Engineer: The target is a GntR family transcriptional regulator from Microbacteriaceae, possibly just one domain: MLIRLDYASSIGLAEQIAGAVRQSIRDGVLSAGEGLPAARALASVLGVNVHTVFRAYSLLRVAGVVEVRQGRGARVLPPPEELPKDVVDAIEALVRGAASRGVVRQQLIRYLEEMS

The starting antibody Fv, numbered sequentially along each chain, is: VH: QVQLQQSDAELVKPGASVKISCKASGYTFTSYANHWAKQKPEQGLEWIGYIDLSRGIIKYNEKFKGKATLTADKSSSTAYMQLNSLTSEDSAVYFCKRSDTAHWGQGTTLTVSS VL: DIQMTQSPASLSVSVGETVTITCRASENVVFHGAWYQQKQGKSPQLLVYAGVNLADGVPSRFSGSGSGTQYSLKINSLQSEDFGSYYCQHSYSSPRTFGGGTRLEIK

Co-folded model of the target and the binder:
């Protein structure tokens, strides 16, 4: 997994690291059960503060993408069970409607996070 | 608990094909990619490729394209590797393994003899 | 393809000694280095993943270090069960190349 950090981006460094991990999983570079290094080791490789990597791993853990192993880095979790079909169909309709109106994925994600 | 059970050793003639099986148990088969490796006696390991049913991905080492074909059967939790147009260079032990690299099959010895 | 150059090819040592096996990748593999142990007639067993992480059940006398192009496996206070072959591998890209191996023998 090659991570190229953009310090000029409005997206924070931890979010960029988490995004790169997700992309590596989508591309098959990382598969279920494969590991990421301990946070200090990855921070050294990337030239970032170790707290930034802790935050990236926390984002991934909360999202169910990795499990975090104390002092042993992180491990890619297998994909979650499929959602019920009616939920999947609703999500697909939402994505199509948003795309037709120029609403970007980040906006949808942010809105879903704010719902209560 | 997690087990990968490979098919028995094979003795085949040059030019034939063989299909090696790798039956998974103790985990959700489709959640992990299945990898294959080749090892000639007293030599190193070569990665052949993997199949990942959850992502619909099959990747091959270019060296093995046309030689190896990877498939899997969800209903039997079994991964397969077919080797075609066999020559003596294909004589080796073949391993399957889970993508976490911690679980390997026991190996299947293939002998190609005229 | 990314080559993994492993050294030494063989090593003859006594129980209780400390050994270091090295592996050099021809390109930066970031943290995608792994180490395996293989005893004669057996399947390989994972020792180290992501360059530095010990696999479950691996004794603490084993340690992995390195990143990028340089990876090392260290075995402190060698035990009789540690003799066998050792391989590095990268998983950064296709093909996931193994090193040539190190045969660790009792002196």
């Amino acid at each position: 997994m090659l991570i190229r950090l953009d310090y000029a981006s409005s997206i924070g460094l931890a979010e960029q690291i988490a995004g790169a991990v997700r992309q590596s999983i989508r591309d098959g570079v990382l598969s279920a059960g494969e590991g990421l290094p301990a946070a200090r080791a990855l921070a050294s490789v990337l030239g970032v503060n170790v707290h930034t990597v802790f935050r990236a791993y926390s984002l991934l853990r909360v999202a169910g993408v990795v499990e975090v192993r104390q002092g042993r880095g992180a491990r890619v979790l297998p994909p979650p069970e499929e959602l019920p079909k009616d939920v999947v169909d609703a999500i697909e309709a939402l994505v199509r409607g948003a795309a037709s109106r120029g609403v970007v994925r980040q906006q949808l994600i942010r809105y879903l996070e704010e719902m209560s | 608990q997690v087990q990968l059970q490979q098919s028995d050793a094979e003795l085949v003639k040059p030019g034939a094909s063989v299909k090696i099986s790798c039956k998974a148990s103790g985990y959700t088969f489709t959640s992990y990619a299945n990898h294959w490796a080749k090892q000639k006696p007293e030599q190193g390991l070569e990665w052949i490729g993997y199949i990942d049913l959850s992502r619909g991905i099959i990747k091959y080492n270019e060296k093995f394209k046309g030689k190896a074909t990877l498939t899997a059967d969800k209903s039997s939790s079994t991964a397969y590797m077919q080797l075609n147009s066999l020559t003596s260079e294909d004589s080796a032990v073949y391993f399957c393994k889970r993508s976490d690299t911690a679980h390997w099959g026991q190996g299947t010895t293939l002998t190609v003899s005229s | 393809d990314i080559q993994m150059t492993q050294s030494p090819a063989s090593l003859s040592v006594s129980v209780g000694e400390t050994v270091t096996i090295t592996c050099r990748a021809s390109e930066n593999v970031v943290f995608h280095g792994a180490w395996y142990q293989q005893k004669q007639g057996k399947s390989p067993q994972l020792l180290v993943y992501a360059g530095v992480n010990l696999a479950d059940g691996v004794p603490s006398r084993f340690s992995g270090s390195g990143s990028g192009t340089q990876y090392s496996l260290k075995i402190n206070s060698l035990q009789s069960e540690d003799f066998g072959s050792y391989y590095c591998q990268h998983s950064y890209s296709s093909p996931r190349t193994f090193g040539g191996g190190t045969r660790l023998e009792i002196k």

How does it sit?

Analyst: The structures and binding changes here are all computer predictions, not laboratory measurements. The Fv lies across the target's stretch from Ile25 to Leu42. Heavy-chain Arg55, Tyr50 and Ser99 hydrogen-bond to the backbone of target Ile25, Gly28 and Ala32, respectively. Light-chain Phe31 and His32 meet target Met1, while light-chain Arg96 forms a salt bridge with target Glu34, and light-chain Asp56 with target Arg69 and Arg72.

Engineer: What happens with valine in place of heavy-chain Ser99, aspartate in place of light-chain Asn53 and leucine in place of light-chain Arg96?

Analyst: That variant scores far below the starting design. The original side chains bond to the target backbone: Ser99 at Ala32, Asn53 at Leu36 and Arg72, and Arg96 at Val29. Valine and leucine cannot make such bonds, and leucine also gives up the charge facing target Glu34. The variant has no reliable predicted placement, and no single change can be blamed.

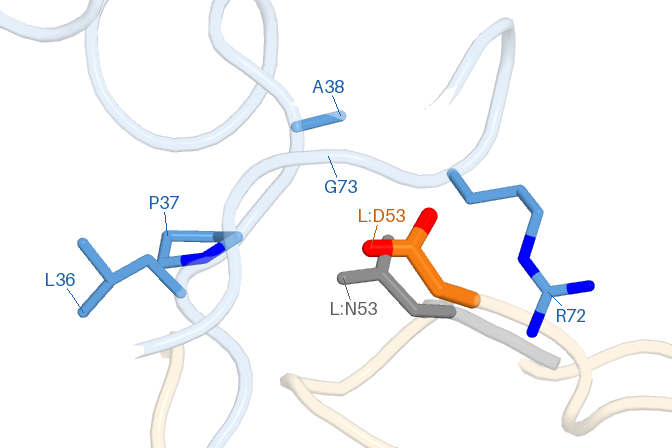
Aspartate in place of light-chain Asn53 near target Leu36 and Arg72, with the old side chain gray, the new one orange and target residues blue. The close-ups each come from a single predicted structure, whose polar contacts are dashed; the text follows the consensus of the predictions, so the two can differ.

Engineer: And tyrosine in place of heavy-chain Ser54, in CDR-H2?

Analyst: It is expected to enhance affinity, and this becomes the best design so far. Serine only grazes target Pro79, whereas tyrosine rests against Pro79 and Glu82. Aromatic rings pair well with proline, so the added surface probably explains the gain.

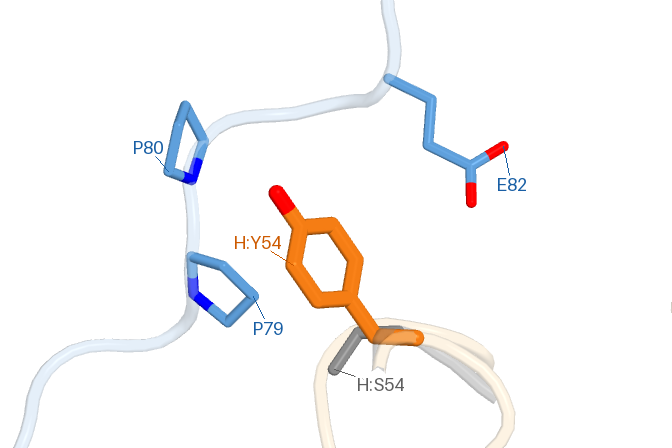
Tyrosine in place of heavy-chain Ser54, with target Pro79, Pro80 and Glu82.

Engineer: With that carried forward, what about tyrosine in place of heavy-chain Ser99, in CDR-H3?

Analyst: A large predicted loss. Serine's short hydroxyl bonds to the backbone of target Ala32, and with tyrosine the complex cannot be modelled with confidence. I infer that the space is too tight for a ring.

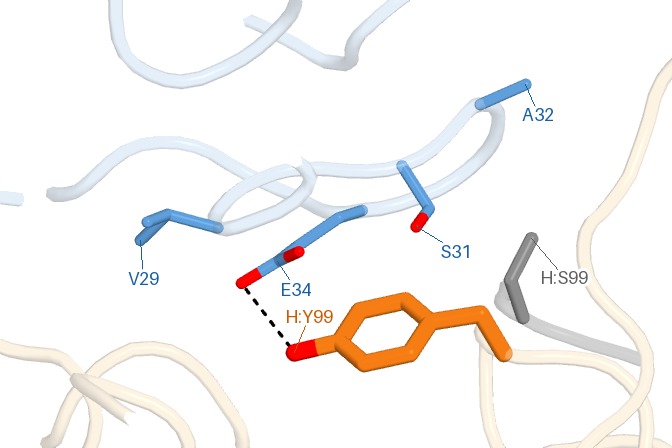
Tyrosine in place of heavy-chain Ser99, with target Val29, Ser31, Ala32 and Glu34.

Engineer: How about lysine in place of light-chain His32, in CDR-L1?

Analyst: It scores about level with the best design so far and is not kept. Histidine touches target Met1 and bonds to its backbone; lysine instead bonds to the backbone of target Gly35 and leans on Pro37. Some light-chain contacts with target Leu36 disappear, while the heavy chain gains contact with target Arg26 and Asp27. The exchanges seem to balance.

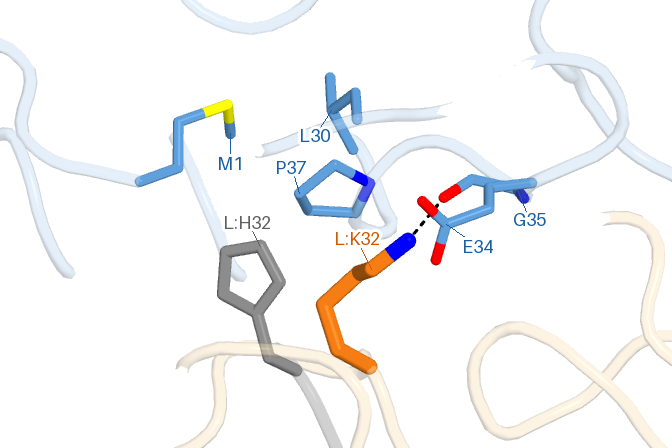
Lysine in place of light-chain His32, with target Met1, Gly35 and Pro37.

Engineer: Take phenylalanine in place of heavy-chain Tyr54, with threonine in place of light-chain Arg96.

Analyst: The pair is predicted to destabilize the complex. Phenylalanine keeps target Pro79 but loses Glu82. Threonine, short and neutral, replaces neither the salt bridge to target Glu34 nor the bond to Val29, and light-chain His32 also lets go of target Met1. I suspect the missing arginine, though this variant cannot separate the changes.

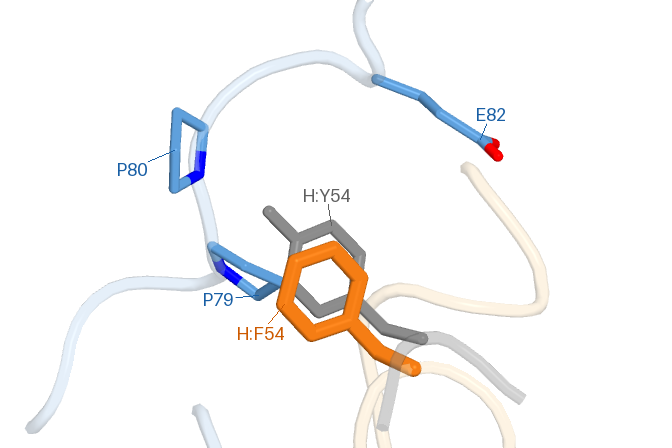
Phenylalanine in place of heavy-chain Tyr54, with target Pro79, Pro80 and Glu82.

Engineer: What about aspartate in place of heavy-chain Thr28 and threonine in place of heavy-chain Tyr50?

Analyst: The prediction is essentially unchanged, so neither is adopted. Thr28 only brushes target Glu81, Tyr50 bonds to the backbone of target Gly28, and neither replacement makes a lasting contact. That bond appears dispensable, at least in this pairing.

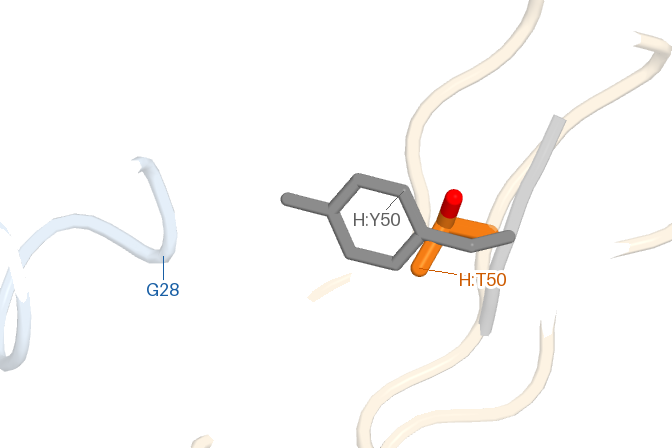
Threonine in place of heavy-chain Tyr50, with target Gly28.

Engineer: Suppose we put phenylalanine in place of heavy-chain Ser31, arginine in place of heavy-chain Ile57 and isoleucine in place of light-chain Phe31.

Analyst: That is far inferior by the score. Both heavy-chain positions go from glancing to firmer contact: phenylalanine lies against target Pro78, Pro79 and Glu81, and arginine bonds to the backbone of target Arg26 and Asp27. But light-chain Phe31 covers target Met1, Leu36, Pro37 and Leu42, whereas isoleucine reaches only Pro37. Uncovering that hydrophobic patch plausibly outweighs the additions, although no change is isolated.

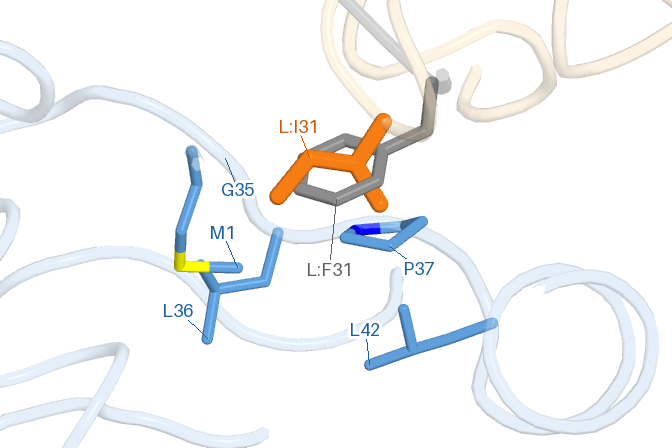
Isoleucine in place of light-chain Phe31, with target Met1, Leu36, Pro37 and Leu42.

Engineer: And lysine in place of heavy-chain Arg55, serine in place of light-chain Asn53 and phenylalanine in place of light-chain Tyr92?

Analyst: Together they give a predicted gain, and all three join the best design so far. Lysine preserves arginine's contact and backbone bond with target Ile25, and phenylalanine meets target Met1 as tyrosine does. Serine gives up asparagine's bonds to target Leu36 and Arg72, only skimming Pro37, Ala38 and Arg72. These contacts do not explain the improvement.

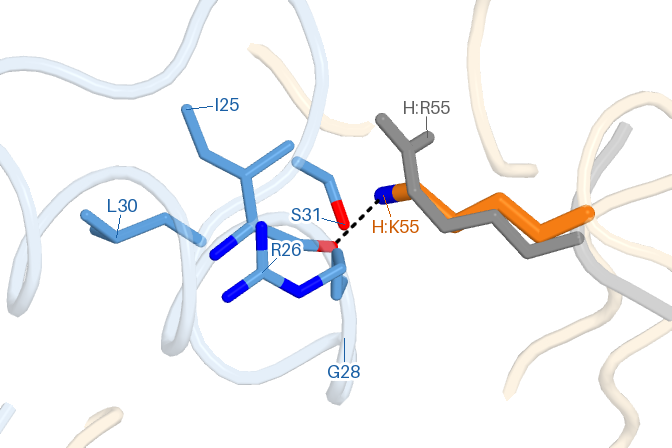
Lysine in place of heavy-chain Arg55, with target Ile25, Arg26 and Leu30.

Engineer: From there, what does asparagine in place of light-chain Arg96 do?

Analyst: It is expected to reduce affinity sharply. Here the CDR-L3 arginine bonds to the backbone of target Gly28 and Val29 and pairs with Glu34. Asparagine holds none of these, and light-chain Ala50 loses target Leu36 and Pro37. Polarity alone seems insufficient: the site probably needs reach and positive charge, which leucine and threonine also lack.

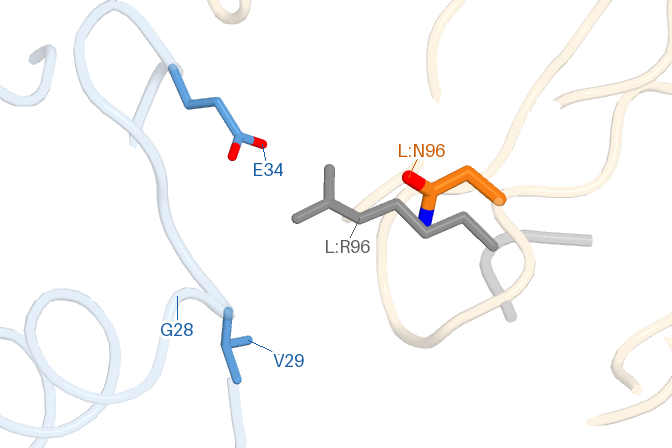
Asparagine in place of light-chain Arg96, with target Gly28, Val29 and Glu34.

Engineer: What of serine in place of light-chain His32?

Analyst: This variant falls far below the best design so far by the score. Serine loses histidine's hold on target Met1 and finds no substitute. Neighboring light-chain Phe31 slips off target Met1 and Leu36, despite gaining Ala41. Since lysine is tolerated, the position seems to need a side chain long enough to bond to the target backbone.

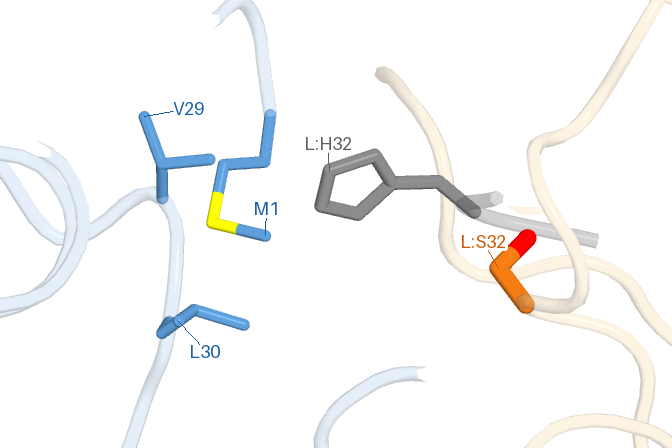
Serine in place of light-chain His32, with target Met1, Val29 and Leu30.

Engineer: Consider tyrosine in place of light-chain Val30 and phenylalanine in place of light-chain Tyr49.

Analyst: The combination is inferior by the score. Valine just reaches target Met1 and Val45, while the new tyrosine settles against Leu2. At framework position 49, phenylalanine keeps target Gly35 but has no hydroxyl to bond to the Arg72 backbone. Light-chain Asp56 also loses its salt bridge to that arginine, so a looser hold on it may be the cost.

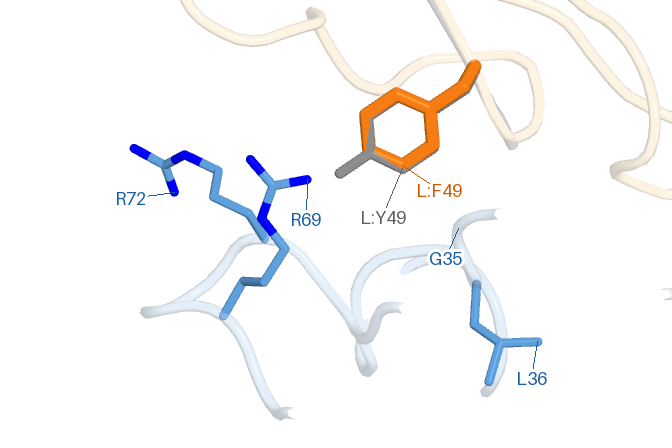
Phenylalanine in place of light-chain Tyr49, with target Gly35, Arg69 and Arg72.

Engineer: How does asparagine in place of heavy-chain Ser99 fare?

Analyst: It is predicted to destabilize the complex greatly. Asparagine keeps the bond to target Ala32, but heavy-chain Ser31 loses target Pro79, heavy-chain Lys55 no longer rests on target Ile25, and light-chain Arg96 loses its bond to target Val29. The extra bulk may shift the whole fit, consistent with the valine and tyrosine variants.

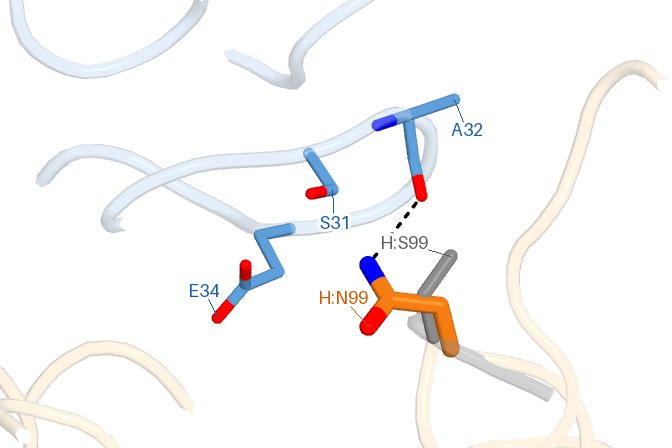
Asparagine in place of heavy-chain Ser99, with target Ser31, Ala32 and Glu34.

Engineer: And arginine in place of light-chain Ser91, in CDR-L3?

Analyst: That is a predicted loss. Serine lightly touches target Val29 and Glu34, and arginine forms a salt bridge with Glu34, so the contacts alone don't account for it. Light-chain Arg96 already serves that glutamate, and a second positive charge may crowd it.

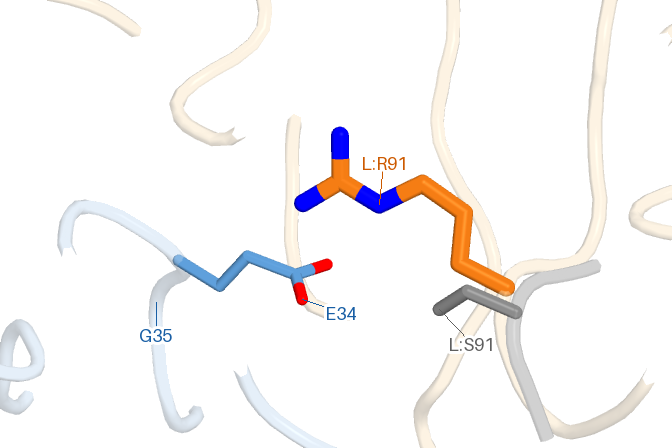
Arginine in place of light-chain Ser91, with target Glu34 and Gly35.

Engineer: What about threonine in place of light-chain Val52 and alanine in place of light-chain Ser94?

Analyst: This variant is superior by the score and becomes the best design so far. Threonine grazes target Ala41 just as valine does, and position 94 has no stable target contact either way. Light-chain Ser53 now lies against target Arg72, so the benefit may be indirect, but its source is unclear.

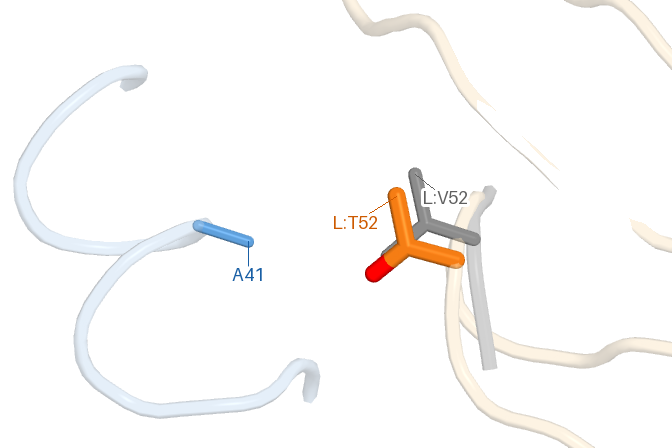
Threonine in place of light-chain Val52, with target Ala41.

Engineer: On that design, what happens with arginine in place of heavy-chain Lys55, isoleucine in place of light-chain Val30 and alanine in place of light-chain His32?

Analyst: Together they are expected to reduce affinity. Arginine keeps target Ile25 and adds Arg26 but drops lysine's bond to the Leu30 backbone. Isoleucine makes firmer contact with target Val45. Alanine abandons target Met1, and light-chain Phe31 and Ala50 both lose target Leu36. The resemblance to serine at position 32 makes alanine a likely, though unproven, contributor.

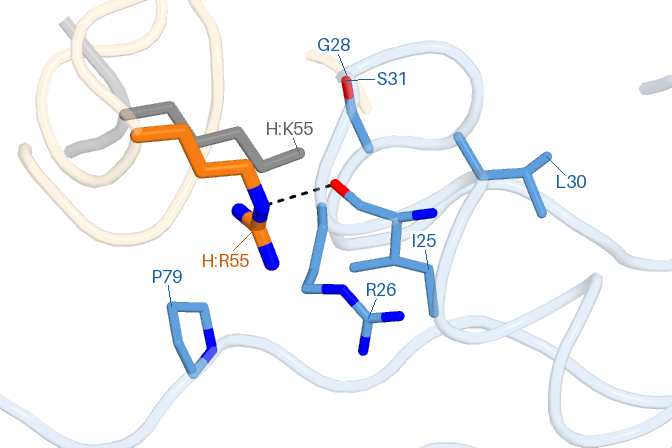
Arginine in place of heavy-chain Lys55, with target Ile25, Arg26 and Leu30.

Engineer: Which design comes out best overall?

Analyst: The one carrying heavy-chain Tyr54 and Lys55 with light-chain Thr52, Ser53, Phe92 and Ala94. It scores far above the starting design, and its interface is confidently predicted: VH: QVQLQQSDAELVKPGASVKISCKASGYTFTSYANHWAKQKPEQGLEWIGYIDLYKGIIKYNEKFKGKATLTADKSSSTAYMQLNSLTSEDSAVYFCKRSDTAHWGQGTTLTVSS VL: DIQMTQSPASLSVSVGETVTITCRASENVVFHGAWYQQKQGKSPQLLVYAGTSLADGVPSRFSGSGSGTQYSLKINSLQSEDFGSYYCQHSFSAPRTFGGGTRLEIK

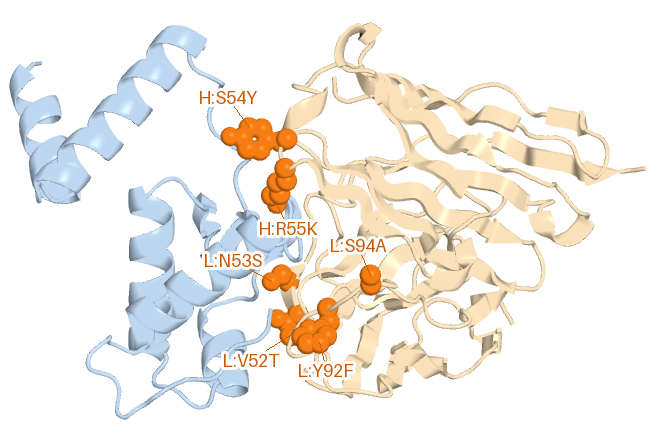
The final complex, with the target pale blue, the binder pale orange and side chains that differ from the start as orange spheres.

Engineer: So what does this target want from a binder?

Analyst: The predictions favor a small serine at heavy-chain 99, bonding to target Ala32, and a long, positive arginine at light-chain 96, reaching target Val29 and Glu34. Light-chain 32 needs a long polar side chain, histidine or lysine, and tyrosine suits heavy-chain 54 beside target Pro79.

Less certainly, since the evidence comes from combined changes, they favor light-chain Phe31 over the target's hydrophobic patch, light-chain Tyr49 and Asp56 holding target Arg72, and heavy-chain Lys55 against target Ile25.

They argue against enlarging heavy-chain 99, shortening light-chain 32 or 96, and adding a second arginine at light-chain 91. An extra contact is no guarantee of a predicted gain, especially when the established ones are disturbed.